User: What surface of the nucleoid-associated protein DN745_01945, from Bradymonas sediminis, does this antibody Fv cover?

Target: MKGGFNNIVRQAQQMQSKIGKVQEEMADKKIEASTGGGVVTAVVTGDQKLVEIKISPDVVDPNDVEVLEEMILGAVNQAMKLAGDMMNEEVEKITGGMSIPGLF

Starting binder: VH: QVQLQQSGAELVKPGASVKLSCTPSGFTSKLSFIQWVKQRPEQGLEWIGRIYLRRGRAKYDPKFQGKATITADTSSNTAYLQLSSLTSEDTAVYYCASIDIFSTRGYGFDYWGQGTTVTVSS VL: DIEMTQSPSSLGVSVGEKVTMSCKSSQNLLSRNRVYSPLAWYQQKPGQSPKLLIYWESIRYSGVPDRFTGTGSGTDFTLTISSVKAEDLAVYYCQQSLELPYTFGAGTKLELK

The predicted pose of the binder on its target:
């Protein structure tokens, strides 16, 4: 009983430590996504912090701001999704594909 | 449904000019970037340039500078490709193609016109 | 300019065969912060316009059957048809969209034996 419990606790601690290291490494990675064939680009970190937006002058029009807003949202949301997917893939390598409610 | 309607076939003499058209229909607000692509008989595809329909700003492959002029008419939502000083090397099918302006799909051309055949005959 | 080299130029196949064709770029398409290469595959049947098959090197466009598979890495890309159907007889083009000018490979023609 006690030896089995201590082994389970140790495995959980090792898994959490590995996940923490992946999260730190992902914070240094940058991921980009674009809309309009590259005219609006968003760059996020692997831990999903937005760090850059690039906008081509070709799509800057004071009389058409709604279109620009939609392109920005699309680029940012896609970059965030890609960063999240990469994080999940790396965490799944550690957990063996197990989904643990509340771990994230 | 989104379609790119191109103008009809052209038979022209060397040295002349021709102007081809491409008109999006359907969700035209999403097809703001029109690409022009050349395909010579039994040969591959060459990207000529693109235009942002809303602003009329065009960019070209340098090798088509001076040969091709890409313009747009915002009132008719139509892109144009003008080819000048025609030679036998300009005999080809010319396609327009487009990317949905809001798409994040890695810039693949998801909509293509039917193509316009230009034949330069002496 | 980024050159795209396709091989072979033509393939003779029978219905039901697995086929593989290659596309190589002169530059790494995973530059900067990209997760997927901006590499597309098009199918062009005789007398028709090209149709988008695959974008972002491996993502099938809407309506494309799952027998079409794109794989690759920064410079080497492969289109695979797991079991060829007669309707798959076409020329297949790869295209990079990392930078202007966009460039296409010369194509791989798929023919019946």
């Amino acid at each position: 009983m006690k030896g089995g419990f201590n082994n389970i606790v140790r495995q959980a601690q090792q898994m959490q430590s590995k996940i923490g290291k992946v999260q730190e490494e992902m914070a240094d990675k940058k991921i980009e996504a674009s809309t309009g064939g590259g005219v609006v680009t968003a760059v996020v970190t692997g831990d999903q912090k937005l760090v850059e937006i690039k906008i081509s002058p070709d799509v800057v029009d004071p009389n058409d701001v709604e279109v620009l807003e939609e392109m920005i949202l699309g680029a940012v949301n896609q970059a965030m999704k890609l960063a999240g997917d990469m994080m999940n893939e790396e965490v799944e390598k550690i957990t063996g594909g197990m989904s643990i409610p509340g771990l994230f | 449904q989104v379609q790119l309607q191109q103008s009809g076939a052209e038979l022209v003499k060397p040295g002349a000019s021709v102007k081809l058209s491409c008109t999006p229909s359907g969700f035209t607000s999403k097809l703001s970037f029109i690409q022009w692509v050349k395909q010579r008989p039994e040969q591959g595809l060459e990207w000529i340039g693109r235009i942002y329909l809303r602003r009329g700003r065009a960019k070209y492959d340098p090798k088509f500078q001076g040969k091709a002029t890409i313009t747009a008419d915002t009132s008719s939502n139509t892109a144009y490709l003008q080819l000048s000083s025609l030679t036998s090397e300009d005999t080809a099918v010319y396609y327009c193609a487009s990317i949905d302006i809001f798409s994040t799909r890695g810039y693949g051309f998801d909509y293509w016109g039917q193509g316009t055949t230009v034949t330069v005959s002496s | 300019d980024i050159e795209m080299t396709q091989s072979p130029s033509s393939l003779g196949v029978s219905v039901g065969e697995k086929v593989t064709m290659s596309c190589k770029s002169s530059q790494n398409l995973l530059s900067r912060n990209r997760v997927y290469s901006p590499l597309a595959w098009y199918q062009q049947k005789p007398g028709q316009s090209p149709k988008l098959l695959i974008y972002w090197e491996s993502i099938r466009y809407s309506g494309v059957p799952d027998r079409f598979t794109g794989t690759g890495s920064g410079t080497d890309f492969t289109l695979t048809i797991s079991s060829v159907k007669a309707e798959d007889l076409a020329v297949y083009y790869c295209q990079q969209s990392l930078e202007l000018p966009y460039t296409f490979g010369a194509g791989t023609k798929l023919e019946l034996k």

Advisor: It covers the target's strand around Glu32, the Gly36 loop, the acidic loop around Asp58, and a helical face from Val67 to Leu82. HC and LC mark the binder's heavy and light chain residues, numbered sequentially along each chain. All structures and outcomes here are computed predictions, not laboratory measurements.

User: My colleague expects HC p.Arg54Tyr, p.Ile101Lys, p.Phe102Tyr and p.Ser103Thr to weaken binding relative to the start. Do you agree?

Advisor: Yes, predicted binding is weaker, so the start remains the running best. The mutant has no reliable pose to interpret. HC Ile101 and Phe102 originally lie against the target's Met71, a greasy spot that may suit lysine poorly.

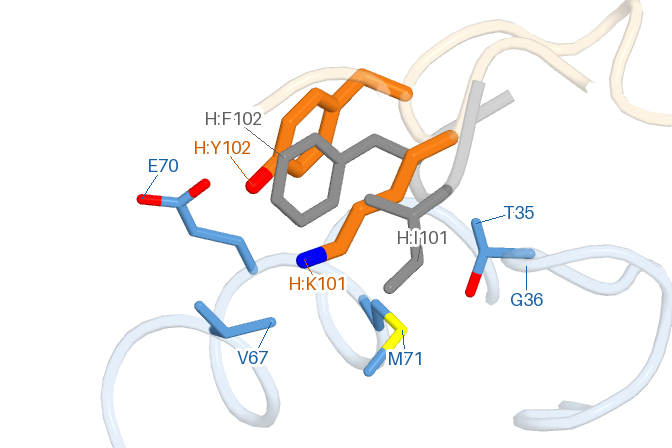
HC p.Phe102Tyr and p.Ile101Lys laid onto the earlier pose near target Gly36, Val67, Glu70 and Met71, with old side chains gray, new ones orange and the target blue. Each close-up shows one of several predicted models, with close polar atoms joined by dashes; the text goes by what most predictions agree on, which may be fewer bonds.

User: Would HC p.Arg55Asn and p.Phe102Leu with LC p.Asn33Tyr and p.Arg34Leu bind better or worse?

Advisor: Far better in the prediction, making this the running best. LC Tyr33 keeps the backbone hydrogen bond to target Glu32, and its larger ring adds packing on Ile31 and Val43. LC Leu34 gives up a salt bridge to Glu32, while LC Arg32 gains one to Glu52. HC Asn55 bonds to the backbone of Asp58 instead of Val60, and HC Leu102 retains only Glu70. The ring is a plausible contributor, but no swap is tested alone.

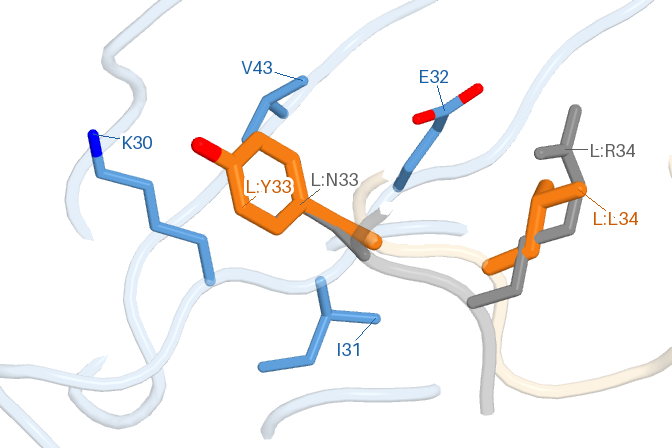
LC p.Asn33Tyr and p.Arg34Leu beside target Lys30, Ile31, Glu32 and Val43.

User: Indicate whether HC p.Asn55Glu, p.Thr104Glu and p.Gly106Ala with LC p.Tyr102Val raise, lower or preserve binding.

Advisor: They lower predicted binding. HC Glu55 loses the bond to target Asp58 and sits near Asp61, where like charges probably repel. HC Glu104 only grazes Gln78, which threonine packs against. HC Ala106's new contact with Gly36 apparently cannot compensate.

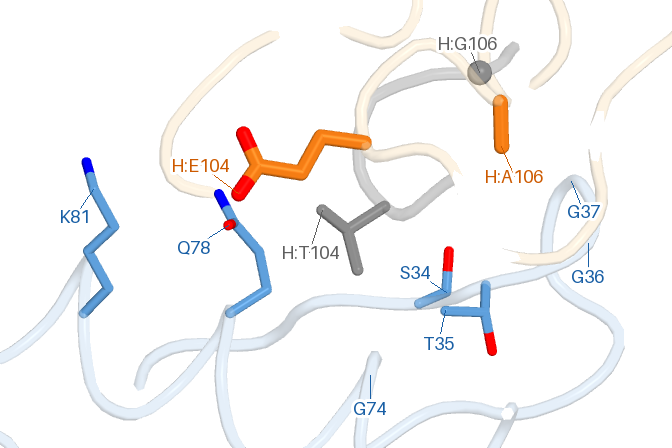
HC p.Thr104Glu and p.Gly106Ala near target Gly36, Gly37 and Gln78.

User: Up, down or flat: binding after LC p.Ser31Asn, p.Arg32Pro, p.Tyr33Arg and p.Ser97Arg?

Advisor: Sharply down, as modelled. LC Pro32 cannot make arginine's salt bridges to target Glu32 and Glu52. LC Arg33 reaches Glu52, but loses Ile31 and brings positive charge near Lys30 and Lys54, which looks like a poor trade.

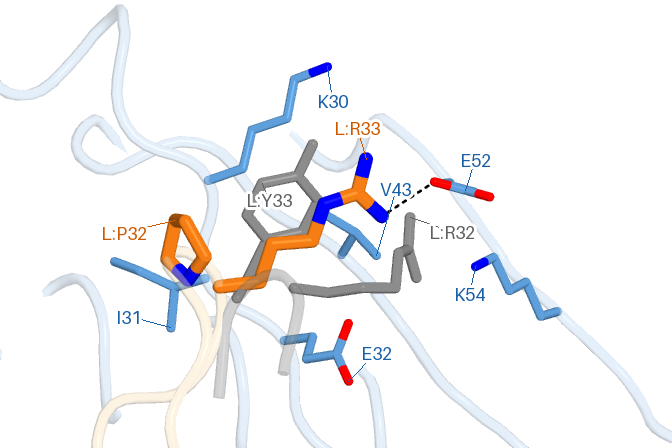
LC p.Tyr33Arg and p.Arg32Pro among target Lys30, Glu32, Glu52 and Lys54.

User: Would HC p.Arg54Trp, p.Leu102Asn, p.Ser103Arg and p.Thr104Asn be a step backward?

Advisor: More like standing still in predicted binding, and the running best stays. HC Trp54 loses the salt bridge to target Asp64, and HC Asn102 leaves Glu70. New hydrogen bonds may offset this: HC Asn102 to Gln78, Arg103's backbone to Gly36 and Gly37, and Asn104 to Ser34.

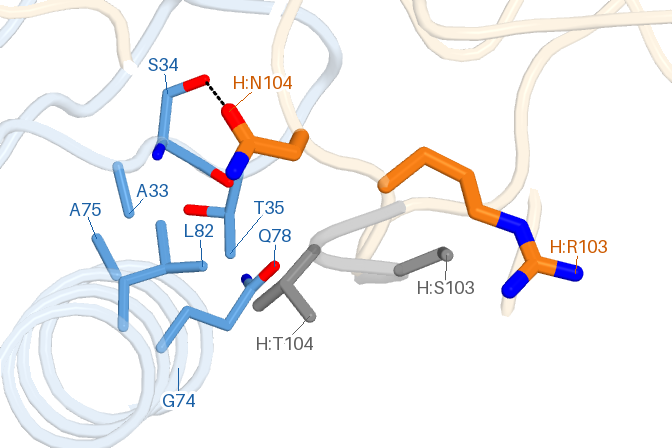
HC p.Thr104Asn and p.Ser103Arg near target Ala33, Ser34 and Gln78.

User: Is my colleague right that HC p.Asn55Ile and p.Ser103Lys with LC p.Tyr33Ile and p.Leu34Ile bind more poorly?

Advisor: Yes, far more poorly by prediction. No dependable pose emerges, so the cause is uncertain. Isoleucine lacks both the amide that HC Asn55 offers target Asp58 and the broad ring that LC Tyr33 lays across the strand.

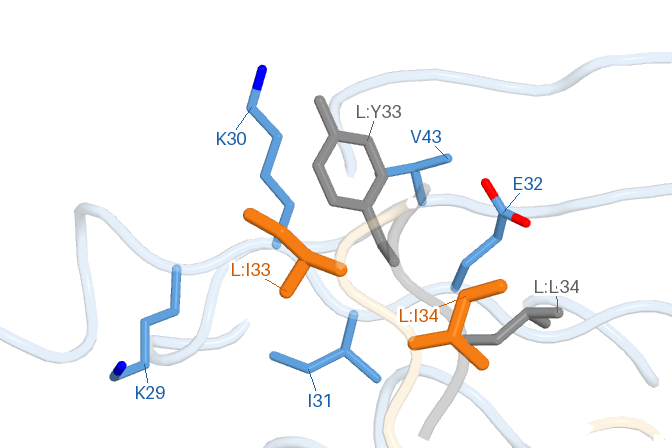
LC p.Tyr33Ile and p.Leu34Ile by target Lys30, Ile31, Glu32 and Val43.

User: Better or worse with HC p.Thr28Arg, p.Ile101Val and p.Tyr107Ala plus LC p.Leu34Asn?

Advisor: Better, as computed, and all four carry forward into the running best. HC Val101 keeps its backbone bond to target Gly36 and its packing on Met71, while LC Asn34 still rests on Glu32. HC Arg28 makes no lasting contact, and Ala107 merely brushes Gly37. Elsewhere, HC Leu31 gains Val67 and Leu102 gains Met71. Closer nonpolar packing on the helix may help, though the swapped residues' own contacts explain little.

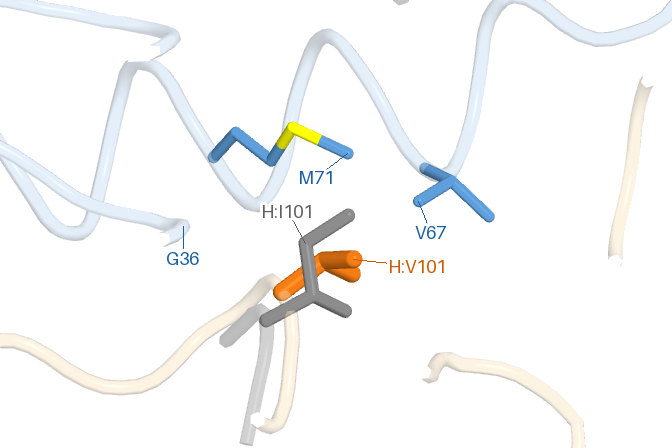
HC p.Ile101Val beside target Gly36, Val67 and Met71.

User: Do HC p.Arg54Gly and p.Ala107Ser with LC p.Arg32Ser and p.Asn34Arg raise, lower or preserve binding?

Advisor: They lower it greatly in the model. HC Gly54 loses target Asp64 and Val67, LC Ser32 loses the bridges to Glu32 and Glu52, and LC Tyr33 slips off Ile31. LC Arg34 bridges to Glu32, but seems no substitute for arginine at position 32.

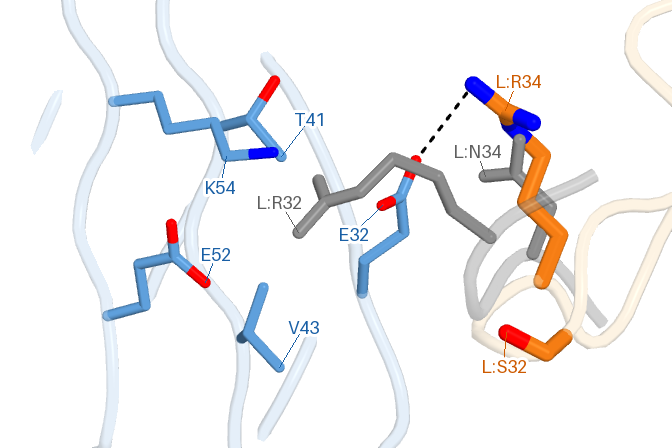
LC p.Arg32Ser and p.Asn34Arg near target Glu32, Glu52 and Lys54.

User: Up, down or flat after HC p.Phe33Gln, p.Arg54Asn and p.Ser103Lys with LC p.Arg32Lys?

Advisor: Predicted binding is far down, with no trustworthy pose. HC Phe33 covers target Val39 and Val59 in the running best, so polar glutamine may fit badly. LC Lys32 keeps the charge, but with HC Arg54 and Ser103 also replaced, its adequacy is unknown.

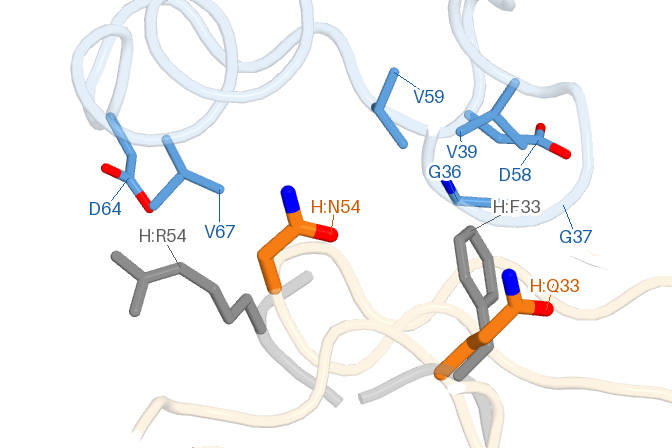
HC p.Arg54Asn and p.Phe33Gln laid onto the earlier pose near target Val39, Val59, Asp64 and Val67.

User: Are HC p.Arg57Gly, p.Asp100Phe, p.Val101Ile and p.Gly106Arg a step backward?

Advisor: Yes, modelled binding worsens. HC Gly57 abandons the hydrogen bond to target Pro57 and the packing on Asp58, a likely cost. HC Ile101 matches valine's contacts, and Phe100 finds no stable partner. New salt bridges, HC Arg106 to Glu32 and Arg28 to Glu70, do not rescue the mutant.

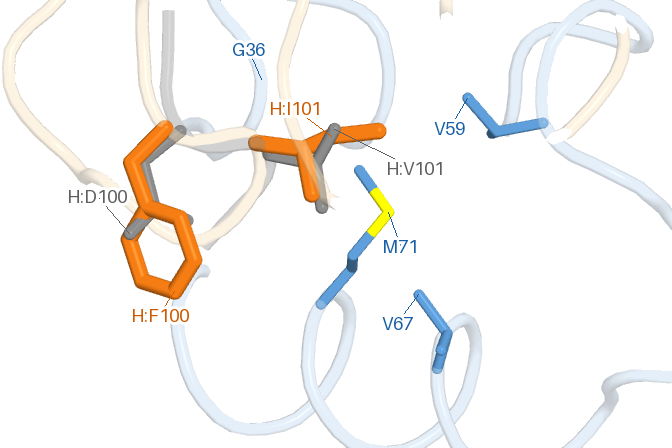
HC p.Val101Ile and p.Asp100Phe near target Gly36, Val59 and Met71.

User: My colleague thinks HC p.Arg50Leu, p.Gly106Ala and p.Ala107Gln with LC p.Asn34His bind less well. Your opinion?

Advisor: The prediction agrees, by a wide margin. HC Leu50 forfeits the salt bridge to target Asp58, although HC Arg57 picks one up. LC His34 adds a hydrogen bond to Glu32, and HC Ala106 packs on Gly37. Losing HC Arg50 is the most obvious suspect.

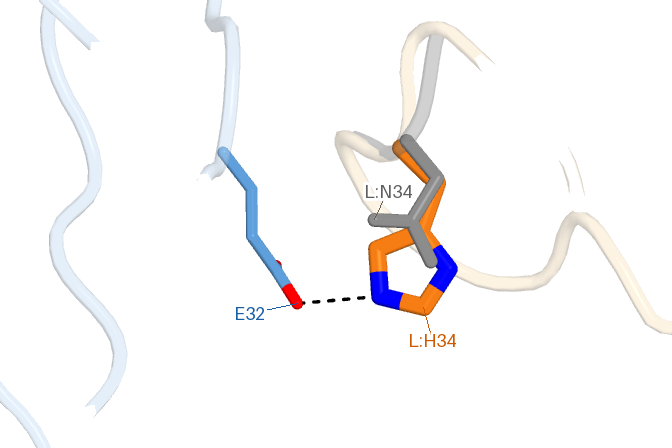
LC p.Asn34His beside target Glu32.

User: Would HC p.Asn55Glu, p.Arg57His and p.Gly106Ala with LC p.Tyr33Asn bind better or worse?

Advisor: Much worse, the model predicts, and its pose is too uncertain to read. The swaps remove LC Tyr33's ring and make the binder more negative opposite the target's acidic loop. Either could matter.

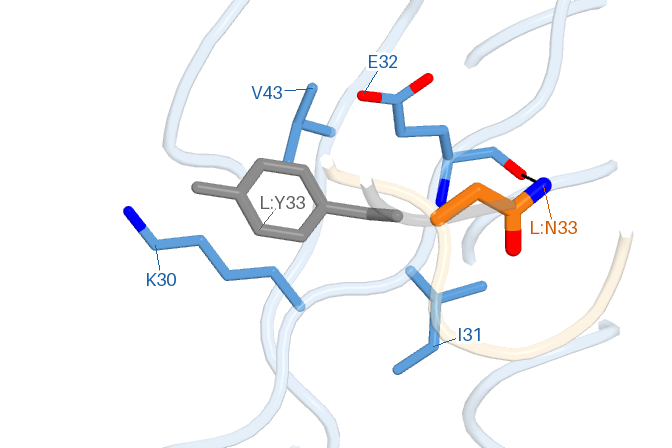
LC p.Tyr33Asn near target Lys30, Ile31, Glu32 and Val43.

User: Indicate what HC p.Val101Ile with LC p.Arg32Glu, p.Tyr33Asn and p.Asn34Tyr does to binding.

Advisor: It lowers predicted binding steeply. LC Glu32 reverses the charge and loses the bridges to target Glu32 and Glu52. LC Asn33 keeps the backbone bond but lets go of Lys30, Ile31 and Val43. LC Tyr34 hydrogen-bonds to the target's Glu32 without replacing that packing, while HC Ile101 changes little.

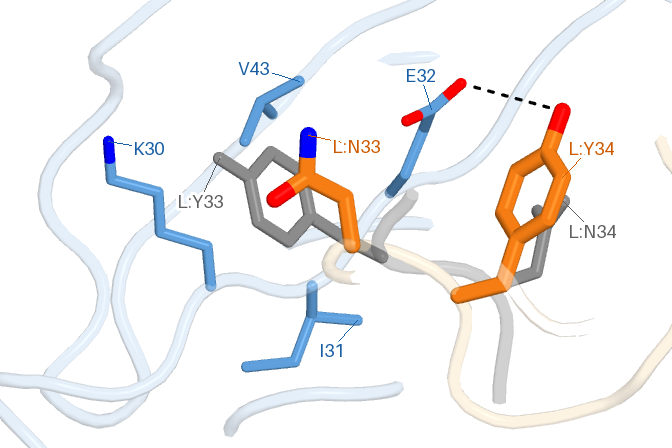
LC p.Tyr33Asn and p.Asn34Tyr along target Lys30, Ile31, Glu32 and Val43.

User: Up, down or flat for HC p.Leu31Phe, p.Ile99Val and p.Ser103His with LC p.Asn34Leu?

Advisor: Down, as computed. HC Phe31 and LC Leu34 keep their predecessors' contacts, HC His103 adds a backbone bond to target Gly37, and Val99 withdraws from that loop. The cost may be indirect, since HC Arg50 loses Asp58 and HC Phe33 shifts from Val59 to Gly36.

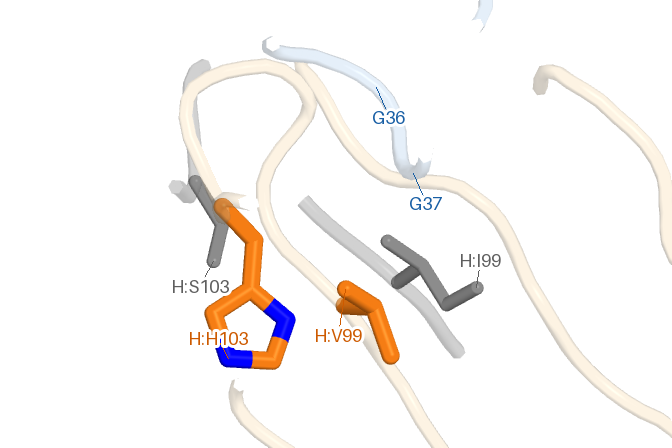
HC p.Ser103His and p.Ile99Val by target Gly36 and Gly37.

User: Would HC p.Arg50Lys, p.Ile99Thr and p.Thr104Asn with LC p.Tyr102Gln set the binder back?

Advisor: Yes, predicted binding falls a long way. HC Lys50 is positive yet misses target Asp58, suggesting that arginine's reach or shape matters. HC Thr99 and LC Gln102 lose light contacts with the glycine loop, while HC Asn104 gains a hydrogen bond to Gln78.

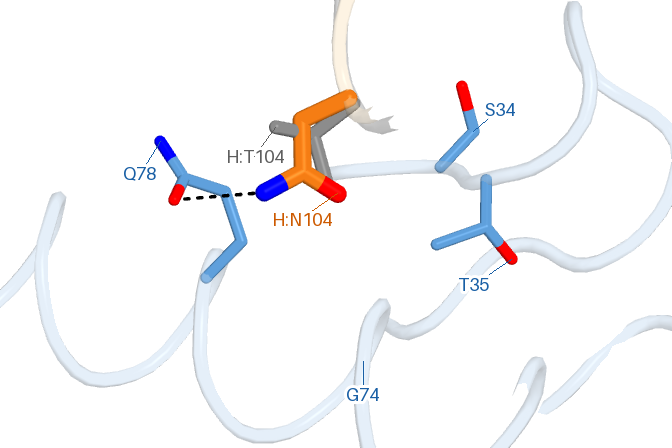
HC p.Thr104Asn near target Ser34, Gly74 and Gln78.

User: Is it true, as my colleague thinks, that HC p.Asp100Leu and p.Ser103Glu with LC p.Tyr33Arg and p.Asn34His bind more poorly?

Advisor: Yes, the predicted loss is large. The HC swaps leave their contacts unchanged, and LC His34 adds a hydrogen bond to target Glu32. LC Arg33 bridges to Glu52 but sits near Lys54, surrendering tyrosine's packing and backbone bond, which probably costs most.

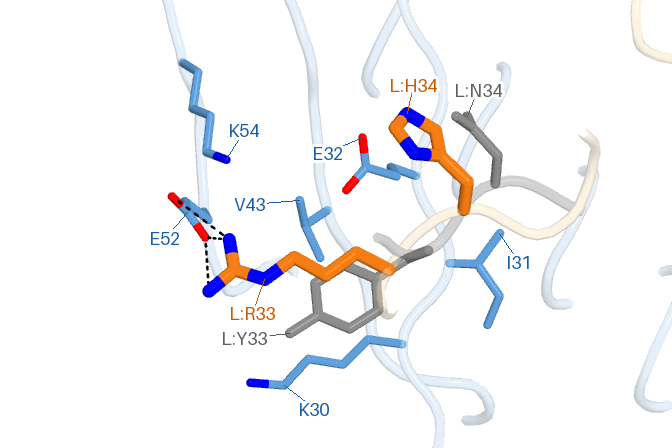
LC p.Tyr33Arg and p.Asn34His near target Glu32, Val43, Glu52 and Lys54.

User: Better or worse with HC p.Leu31Tyr, p.Phe33Leu and p.Asp100His plus LC p.Ser97Gly?

Advisor: Better in the prediction, so this becomes the running best. HC Tyr31 keeps target Val67 and adds packing and a hydrogen bond at Asp64, suiting a spot that is part greasy, part polar. HC Leu33 holds Val39 and trades Val59 for Gly36. HC His100 only skims Gly36, and LC Gly97 has no persistent contact. HC Arg28 also bridges to Glu70, and Asn55 bonds to Val60's backbone. The credit cannot be divided among the swaps.

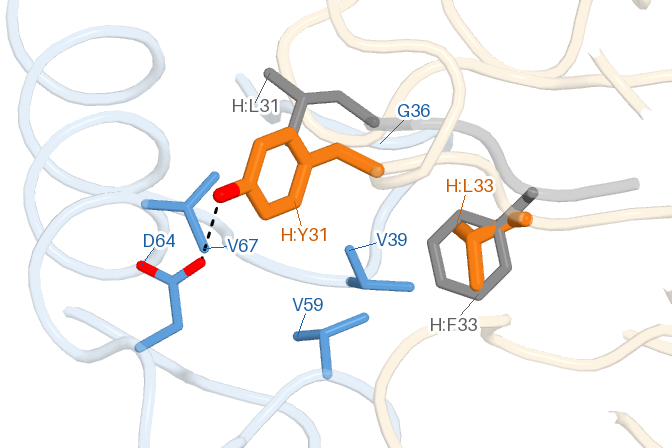
HC p.Phe33Leu and p.Leu31Tyr near target Gly36, Val39, Asp64 and Val67.

User: Which design is best overall, and what does this target want?

Advisor: That last mutant, which has a confidently modelled interface and is predicted to bind far better than the start.

Final binder: VH: QVQLQQSGAELVKPGASVKLSCTPSGFRSKYSLIQWVKQRPEQGLEWIGRIYLRNGRAKYDPKFQGKATITADTSSNTAYLQLSSLTSEDTAVYYCASIHVLSTRGAGFDYWGQGTTVTVSS VL: DIEMTQSPSSLGVSVGEKVTMSCKSSQNLLSRYNVYSPLAWYQQKPGQSPKLLIYWESIRYSGVPDRFTGTGSGTDFTLTISSVKAEDLAVYYCQQGLELPYTFGAGTKLELK

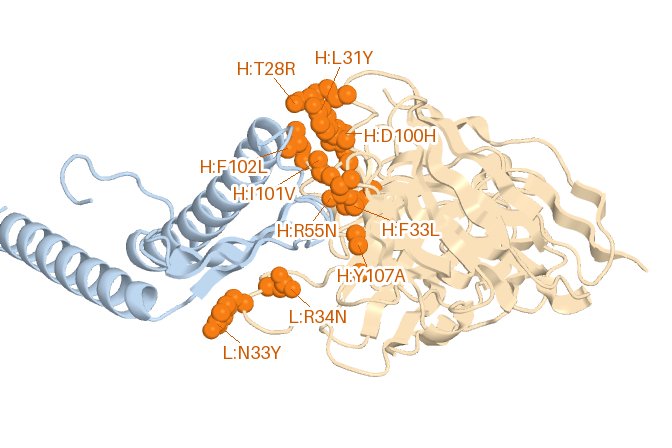
The whole final complex, with the target pale blue, the binder pale orange and side chains that differ from the start as orange spheres.

Since every mutant combines swaps, the lessons about single positions are inferences. On the target's strand, the predictions favor an aromatic ring at LC 33, covering Ile31 and Val43, and arginine at LC 32, pairing with Glu32 and Glu52. At the acidic loop, they favor HC Arg50 and Arg57 against Asp58, with neutral Asn55 bonding to the backbone.

Toward the helix, they favor modest nonpolar side chains at HC 101 and 102 against Met71, and tyrosine at HC 31 spanning Asp64 and Val67. The glycine loop takes backbone bonds from HC 101 and 103, with a nonpolar HC 33 on nearby Val39.

They disfavor mutants that put acid at HC 55 or positive charge at LC 33, enlarge HC Gly106, or replace LC Arg32, LC Tyr33, HC Arg50 or HC Arg57, even when new polar contacts form elsewhere.